Side-chain requirements of a minibinder against a TlpA family protein disulfide reductase

The site on this TlpA family protein disulfide reductase from Myxococcota poses a mixed chemical problem. Aromatic rings, which favor burial, lie among charged and polar groups, which need new partners when water is displaced. Much of this surface is loop, and a 77-residue helical binder must fit it.

Target sequence: MLRGLAVVAFAILGCSSPPVAREPVVVAPTSPLARVDASVDLDGRPIGTSAAPTILIVMASWCSHCHVQLAVLAEVREAYPATRILGINYKEHEEYDGRGNPQALRAYVAKTASWLRVIPADDALFEVLGRPPKIPTVFVYDASGRLVARFDRRDRAPPDATELAALLRGLGA

Starting binder sequence: NEEEILEDFEESIEMAFHYFKFDLDQLFEEYQEALRRNGGNSEEIFQEFMRFLLKDIMDHFQMLENIYEEYRRRLRQ

Co-folded model of the target and the binder:
Amino acid sequence: MLRGLAVVAFAILGCSSPPVAREPVVVAPTSPLARVDASVDLDGRPIGTSAAPTILIVMASWCSHCHVQLAVLAEVREAYPATRILGINYKEHEEYDGRGNPQALRAYVAKTASWLRVIPADDALFEVLGRPPKIPTVFVYDASGRLVARFDRRDRAPPDATELAALLRGLGA
Amino acid sequence: NEEEILEDFEESIEMAFHYFKFDLDQLFEEYQEALRRNGGNSEEIFQEFMRFLLKDIMDHFQMLENIYEEYRRRLRQ
Repeated sequence: MLRGLAVVAFAILGCSSPPVAREPVVVAPTSPLARVDASVDLDGRPIGTSAAPTILIVMASWCSHCHVQLAVLAEVREAYPATRILGINYKEHEEYDGRGNPQALRAYVAKTASWLRVIPADDALFEVLGRPPKIPTVFVYDASGRLVARFDRRDRAPPDATELAALLRGLGA
Repeated sequence: NEEEILEDFEESIEMAFHYFKFDLDQLFEEYQEALRRNGGNSEEIFQEFMRFLLKDIMDHFQMLENIYEEYRRRLRQ
């Protein structure tokens, strides 16, 4: 169990060492959360690590379906305050057809989703997330950085609060 | 007030159509990519494209209906 489990965990999650203290928490180097944790938000503040599950939403300020999904996530946040919820804003999405820009994004967040920390994603971060073609795309990760669910609007419809709550309860949130 | 509710409705409709155009552009990019990767069209590629197109249209209509129902709800309050 011990040696075999460590090898399997390394091969699947990329964990290279025993778990460290809750803060900071180190996720596997191959997990997208490793790059997320190394990112900064719109105010330049480091994201850092989390000991709880993480929900990512790929979004743009002009995206009507994203606004609906963010309202769902606001409800989830109230019910599961330890869960980390982060926005991923990819430049090509935000600036699509001249619709958004960094100022519009900041204004939208400040007005409508002030609880949400948003990462301005570069190509490298977007690539490790699998370059999802649609927005919103919602990812749910466990505390170790393992992907638990992906709601990509192709294979899986956007989640409602009940579905997200069930996932979070299954993760011990 | 009624004027603010109407303005919110109009903005929501406009935003829904902006999103729908983005949705279609992404779908077309995916279809063109599939054609390039396959070296041409196929029944399977075309049927998948049509399935996603119809889904995107249905999602758009649902969004418009939701916006209209919210508008009606606010006017009746």

Initially, binder helix 1 meets the target's Trp62, Cys63, His65, His93, Tyr96, Arg99 and Ile135, helix 2 reaches Ser64, His65 and Val68, and both bring acidic residues to Lys134, Arg153 and Arg154. All structures and outcomes here are computed by a predictive model, and no binding was measured. Each variant makes two changes to the template, meaning the best binder so far, so their separate effects can only be inferred.

1. The A16G, D23A variant, both changes in helix 1, is set against the template, and its predicted binding is inferior. Binder Asp23 forms salt bridges with target Lys134 and Arg153, whereas alanine merely grazes Lys134. Glycine, like the alanine it replaces, brushes target Ser64, and binder Met15 loses contact with target Trp62. Lost polar pairing and glycine's weaker helix propensity could both contribute. The template is kept.

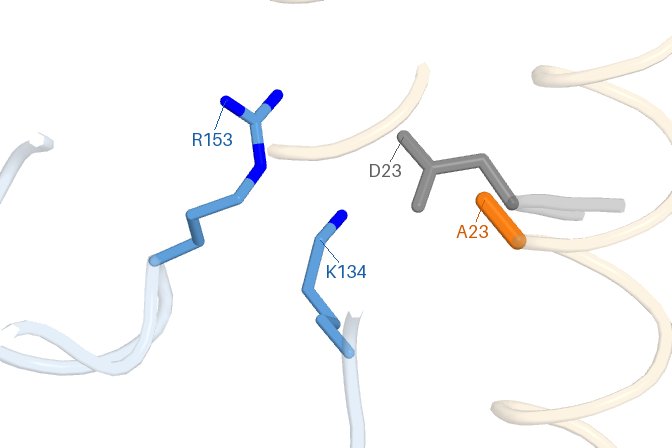
D23A near Lys134 and Arg153, with the old side chain gray, the new one orange and target residues blue. Only one of the repeated predictions is pictured each time, with dashes for its possible hydrogen bonds; some don't hold up in repeat predictions, and the text doesn't count them.

2. H18F in helix 1 and K55Q in helix 2 render the binder far stickier toward the target in the model. His18 engages only target Arg99, while phenylalanine lies against Trp62 and Tyr96 as well. Lys55 scarcely reaches target Arg153, whereas Gln55 hydrogen-bonds to the backbone of Arg154. Binder Glu14 and Lys21 gain salt bridges to target Arg99 and Asp97, although binder Asp23 loses its bridge to Arg153. Wider aromatic contact and one less positive charge beside the arginines are both plausible benefits. This variant becomes the template.

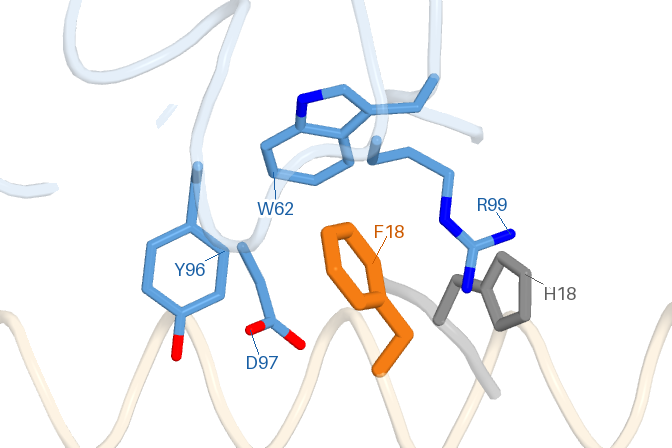
H18F with target Trp62, Tyr96, Asp97 and Arg99.

3. Predicted binding after D25L in helix 1 and D56T in helix 2 is far worse than that of the template. Binder Asp25 hydrogen-bonds to target Tyr96, and binder Asp56 pairs with target Lys134. Leucine cannot make that hydrogen bond, and threonine has no charge. The model cannot place the variant reliably, so its contacts are unknown, and the template stands.

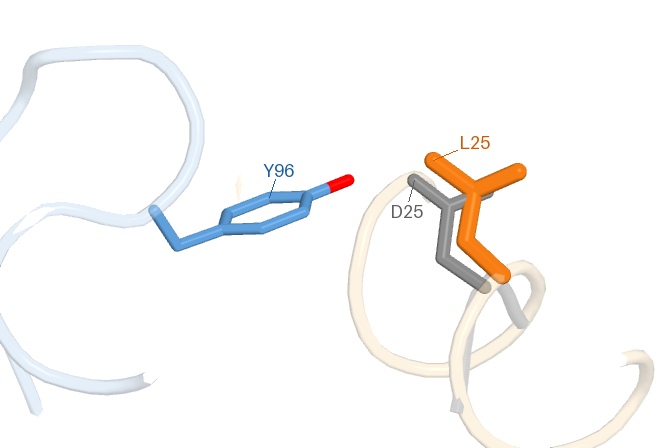
D25L beside target Tyr96, with the variant laid onto the earlier design's pose.

4. Assuming the binder acquires M15G and E30A in helix 1, the complex is expected to be more stable. Met15 rests on target Trp62, while glycine only skims Ser64 and Arg99. Glu30 contacts target Pro133 and pairs with Arg154, while alanine has no lasting partner. Elsewhere, binder Tyr19, Gln55 and Met63 gain contacts with target Ile135, Arg154 and Ser64, respectively, and others are lost. Smaller side chains may let the helices settle differently, but the contacts give no clear explanation. Both changes are carried forward.

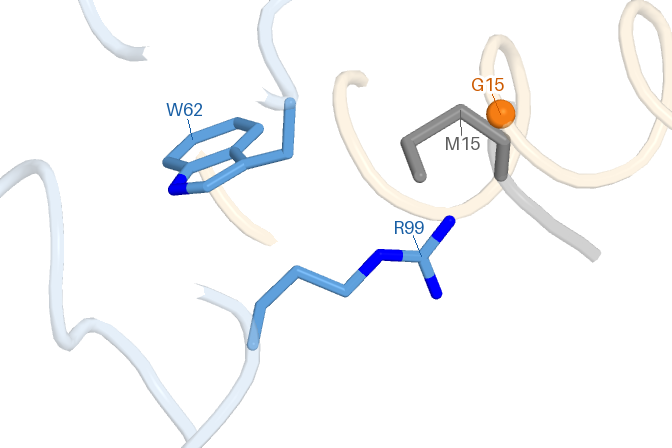
M15G with target Trp62 and Arg99.

5. Set against the template, the variant with Y19D in helix 1 and M63F in helix 2 shows superior predicted binding. Tyr19 lies against target Cys63, His65 and Ile135. Aspartate gives up Ile135 but hydrogen-bonds to the His65 side chain and the backbone of Ser64 and His65. These residues begin a target helix, where exposed amide groups typically welcome a carboxylate. Binder Phe63 extends the methionine's contact with Ser64 and His65 to Val68. Although binder Phe18 leaves target Trp62 and Tyr96, it gains a backbone hydrogen bond to Arg99. This variant is the new template.

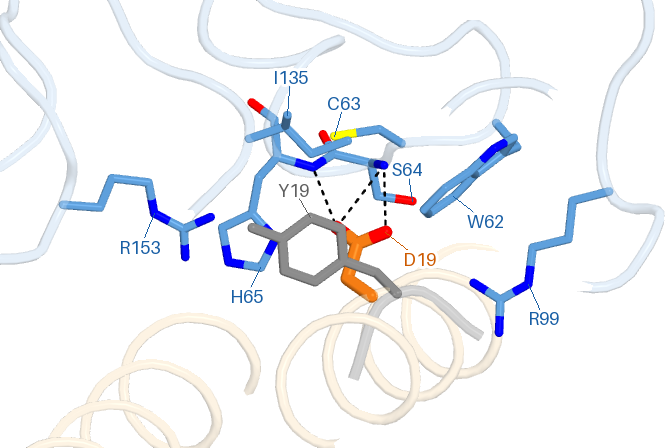
Y19D among target Trp62, Cys63, Ser64, His65, Arg99, Ile135 and Arg153.

6. In the model, F52Y and D59N in helix 2 leave the binder about as sticky as before. Tyrosine lies against target Arg154 as phenylalanine does. Asparagine loses Asp59's hydrogen bond to target His65 and its salt bridge to Arg153, which suggests that these are dispensable unless the tyrosine compensates. The template is unchanged.

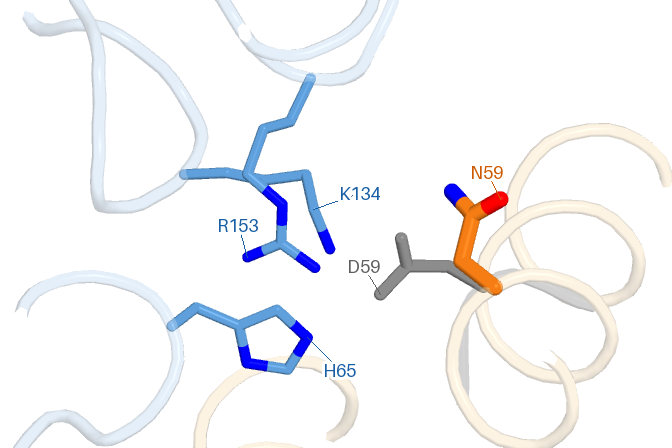
D59N with target His65, Lys134 and Arg153.

7. After A16D and L27F in helix 1, computed binding is worse than the template's. Asp16 gains a hydrogen bond to target His65, while Phe27 loses leucine's faint contact with Arg154. Binder Phe63 also parts from target Ser64 and Val68, and binder Gln55 loses a hydrogen bond to Arg154. The new bond apparently does not repay these disturbances, and neither change is kept.

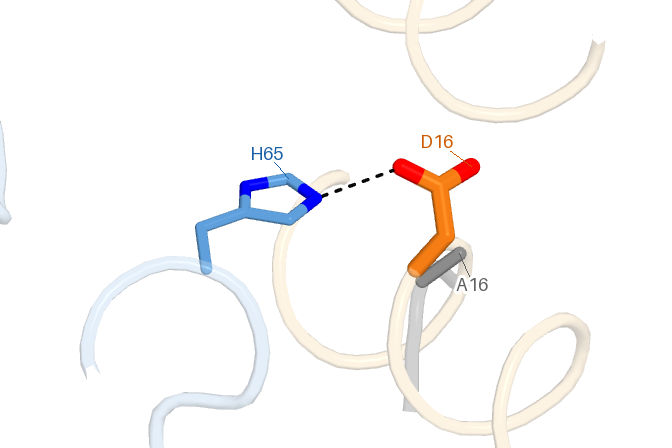
A16D beside target His65.

8. Should the binder acquire F18P in helix 1 and F63Q in helix 2, the complex is predicted to be less stable. Proline preserves the contacts with target Arg99, though it may strain the helix. Glutamine hydrogen-bonds to target His65 but abandons Ser64 and Val68, which the phenyl ring covers. Binder Asp19 also loses its contact with target Cys63 and a hydrogen bond to His65. Reduced nonpolar coverage is one likely cost, and the template is retained.

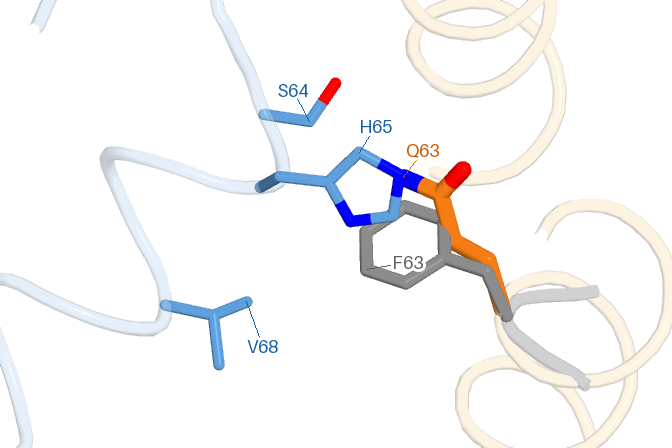
F63Q with target Ser64, His65 and Val68.

9. The variant with D19L in helix 1 and D56E in helix 2 is compared with the template, and its modelled binding is far inferior. Leucine touches target Trp62 and His65 but cannot reproduce aspartate's hydrogen bonds to Ser64 and His65. Glu56 keeps the salt bridges to target Lys134 and Arg154, although binder Asp23 and Gln55 lose polar links to those residues. Position 19 seems the likelier cause, but the longer acid may unsettle its neighbors. Both changes are discarded.

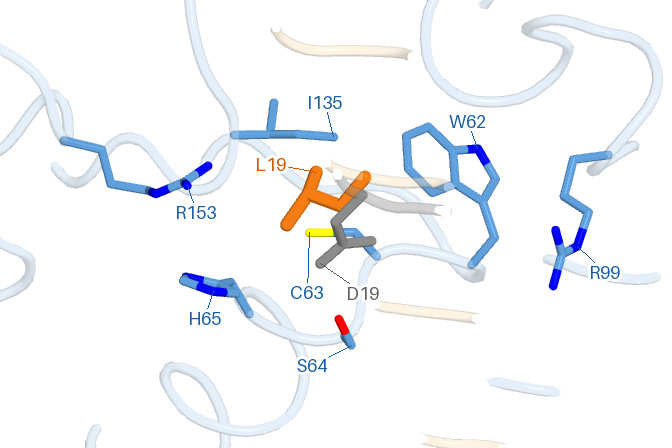
D19L among target Trp62, Cys63, Ser64, His65, Arg99, Ile135 and Arg153.

10. F52W and F63S in helix 2 make the binder less sticky toward the target, according to the prediction. Tryptophan maintains phenylalanine's contact with target Arg154. Serine hydrogen-bonds to target His65 but gives up the ring's packing against Ser64, His65 and Val68. As with glutamine, a polar bond appears a poor exchange for that coverage. The template remains.

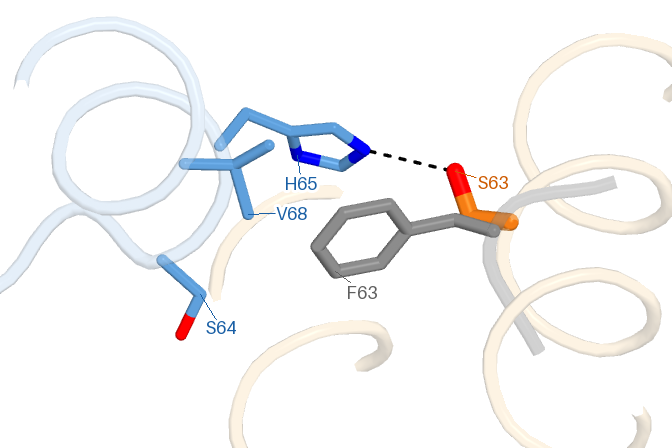
F63S with target Ser64, His65 and Val68.

11. With D19R and F22I in helix 1, predicted binding falls far below the template's. Arginine reverses the charge facing target Ser64 and His65. Isoleucine replaces a ring that nestles among target Trp62, His93, Tyr96 and Ile135. Either could be disruptive, but no trustworthy arrangement of the complex emerges to distinguish them, and the variant is dropped.

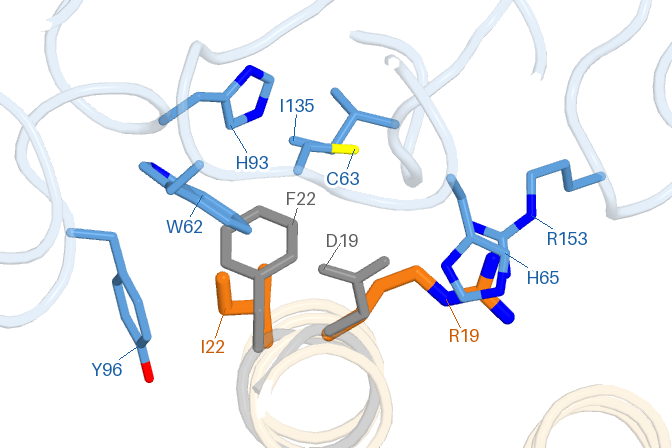
D19R and F22I with target Trp62, Cys63, His65, His93, Tyr96, Ile135 and Arg153.

12. Given F18W and D25T in helix 1, the complex is expected to be about as stable as before. Tryptophan keeps the packing and backbone hydrogen bond with target Arg99, and binder Lys21 gains a salt bridge to target Asp97. Threonine, like aspartate, touches and hydrogen-bonds to target Tyr96, so position 25 may need a polar group more than a charge. The template is kept.

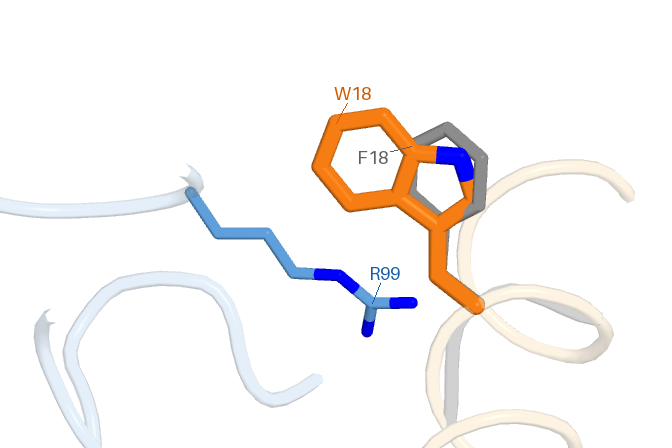
F18W beside target Arg99.

13. The variant carrying F18M in helix 1 and F52M in helix 2 is indistinguishable from the template in predicted binding. The methionines take over the phenylalanines' contacts with target Arg99 and Arg154, respectively. A flexible nonpolar chain can apparently lie along these arginines as well as a ring does. Neither change is adopted.

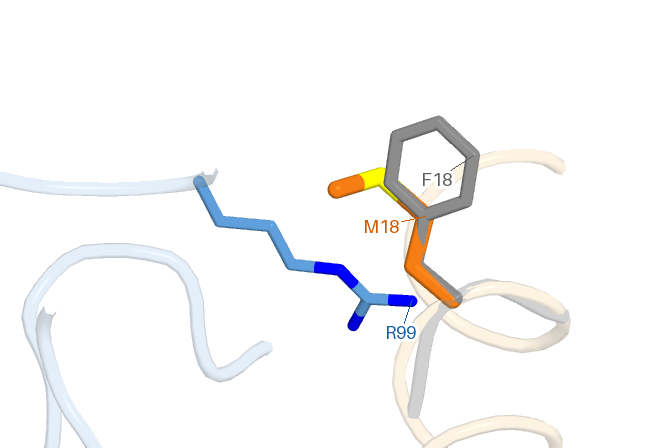
F18M beside target Arg99.

14. D56W and D59S in helix 2 render the modelled binder far less sticky toward the target. Tryptophan touches target Lys134 and Arg154 without Asp56's salt bridges, and serine loses Asp59's bonds to His65 and Arg153. The binder shifts position, and its Gln55 loses side-chain contact with Arg154. Since D59N is tolerated in variant 6, position 56 is the stronger suspect, though removing both acids may compound the cost. The template stands.

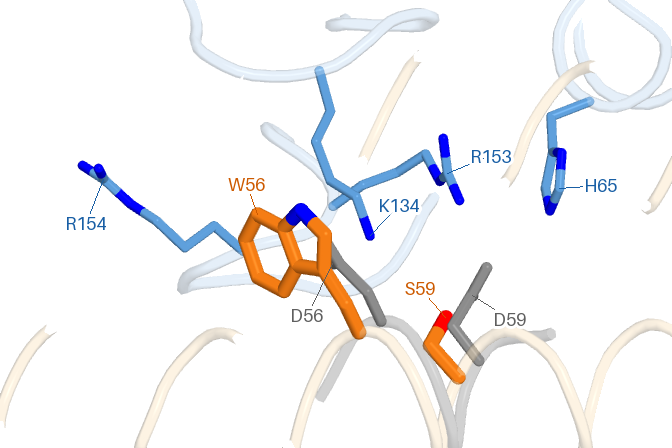
D56W and D59S with target His65, Lys134, Arg153 and Arg154.

15. Computed binding after F18Q and F22W in helix 1 is on par with the template's. Glutamine preserves the contacts with target Arg99, as expected when the hydrogen bond comes from the binder's backbone. Tryptophan retains phenylalanine's neighbors, target Trp62, His93, Tyr96 and Ile135, and also reaches Lys134. The pocket seems to accept a larger ring without rewarding it, and the template is unchanged.

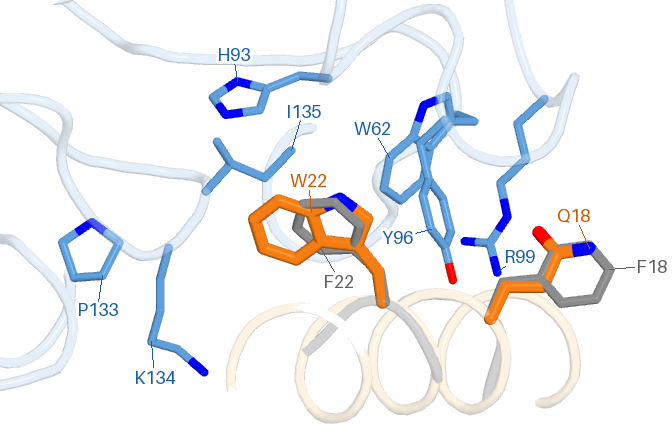
F22W and F18Q with target Trp62, His93, Tyr96, Arg99, Pro133, Lys134 and Ile135, the old binder laid onto the new pose.

16. If the binder takes on F18Q and D23Q in helix 1, the predicted stability of the complex stays about the same. Gln18 again holds target Arg99. Gln23 trades the salt bridge to target Lys134 for packing against it and a hydrogen bond to the Pro133 backbone. Unlike alanine in variant 1, it supplies a substitute polar link, which may explain the tolerance. The template is retained.

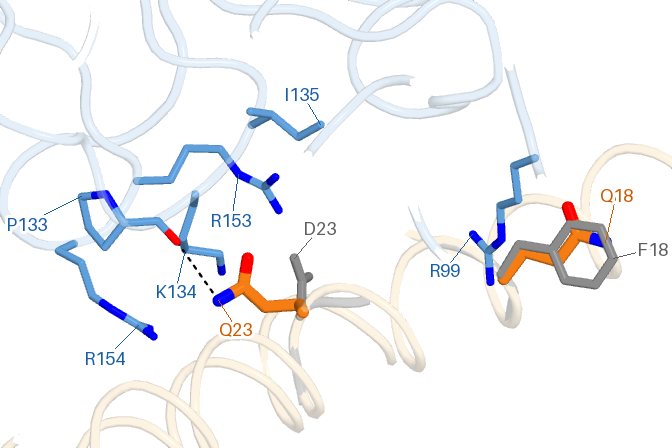
D23Q and F18Q with target Arg99, Pro133, Lys134, Ile135, Arg153 and Arg154.

17. Against the template, the D19E, F22Q variant, altered in helix 1, has inferior predicted binding. Glutamate preserves the hydrogen bonds to target Ser64 and His65, while glutamine keeps Trp62 and Tyr96 but loses His93 and Ile135. Binder Phe18 regains Trp62 and Tyr96 while losing its backbone bond to target Arg99. An underfilled pocket at position 22 is a plausible cause, though the longer acid may contribute. Neither change is kept.

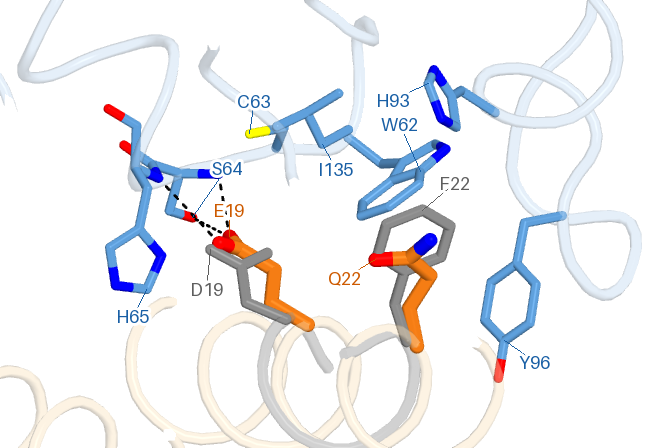
D19E and F22Q with target Trp62, Cys63, Ser64, His65, His93, Tyr96 and Ile135.

The best design overall is variant 5, which carries M15G, H18F, Y19D, E30A, K55Q and M63F. Its interface is modelled with confidence, and it is predicted to bind far better than the starting design.

Final binder sequence: NEEEILEDFEESIEGAFFDFKFDLDQLFEAYQEALRRNGGNSEEIFQEFMRFLLQDIMDHFQFLENIYEEYRRRLRQ

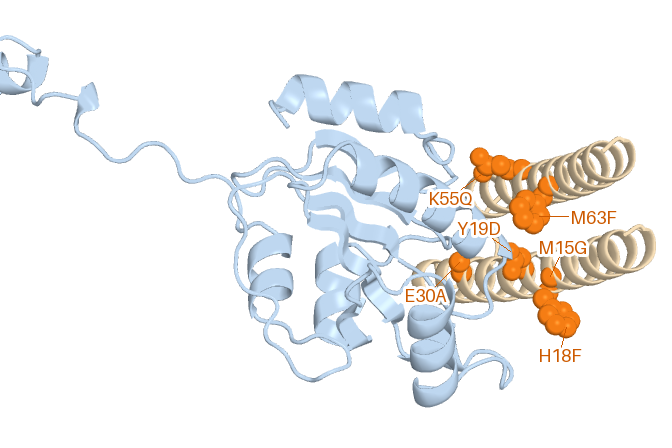
The final complex, with the target pale blue, the binder pale orange and side chains that differ from the start as orange spheres.

Allowing for the pairing of changes, the predictions favor an interface carried by binder positions 19, 22, 56 and 63. In helix 1 they favor aspartate at 19, facing the backbone of target Ser64 and His65, and an aromatic ring at 22, among Trp62, His93, Tyr96 and Ile135. In helix 2 they favor aspartate at 56, between target Lys134 and Arg154, and phenylalanine at 63, over Ser64, His65 and Val68. Support comes from Gln55 and from hydrogen-bonding side chains at 23 and 25. Positions 18, 52 and 59 are more permissive, and 15 and 30 can be small.

The predictions argue against leucine or arginine at 19, nonaromatic residues at 22, replacing Asp56 and polar residues at 63. Proline at 18, replacing Ala16 and nonpolar residues at 23 or 25 also warrant caution, since each appears only in variants predicted to bind less well.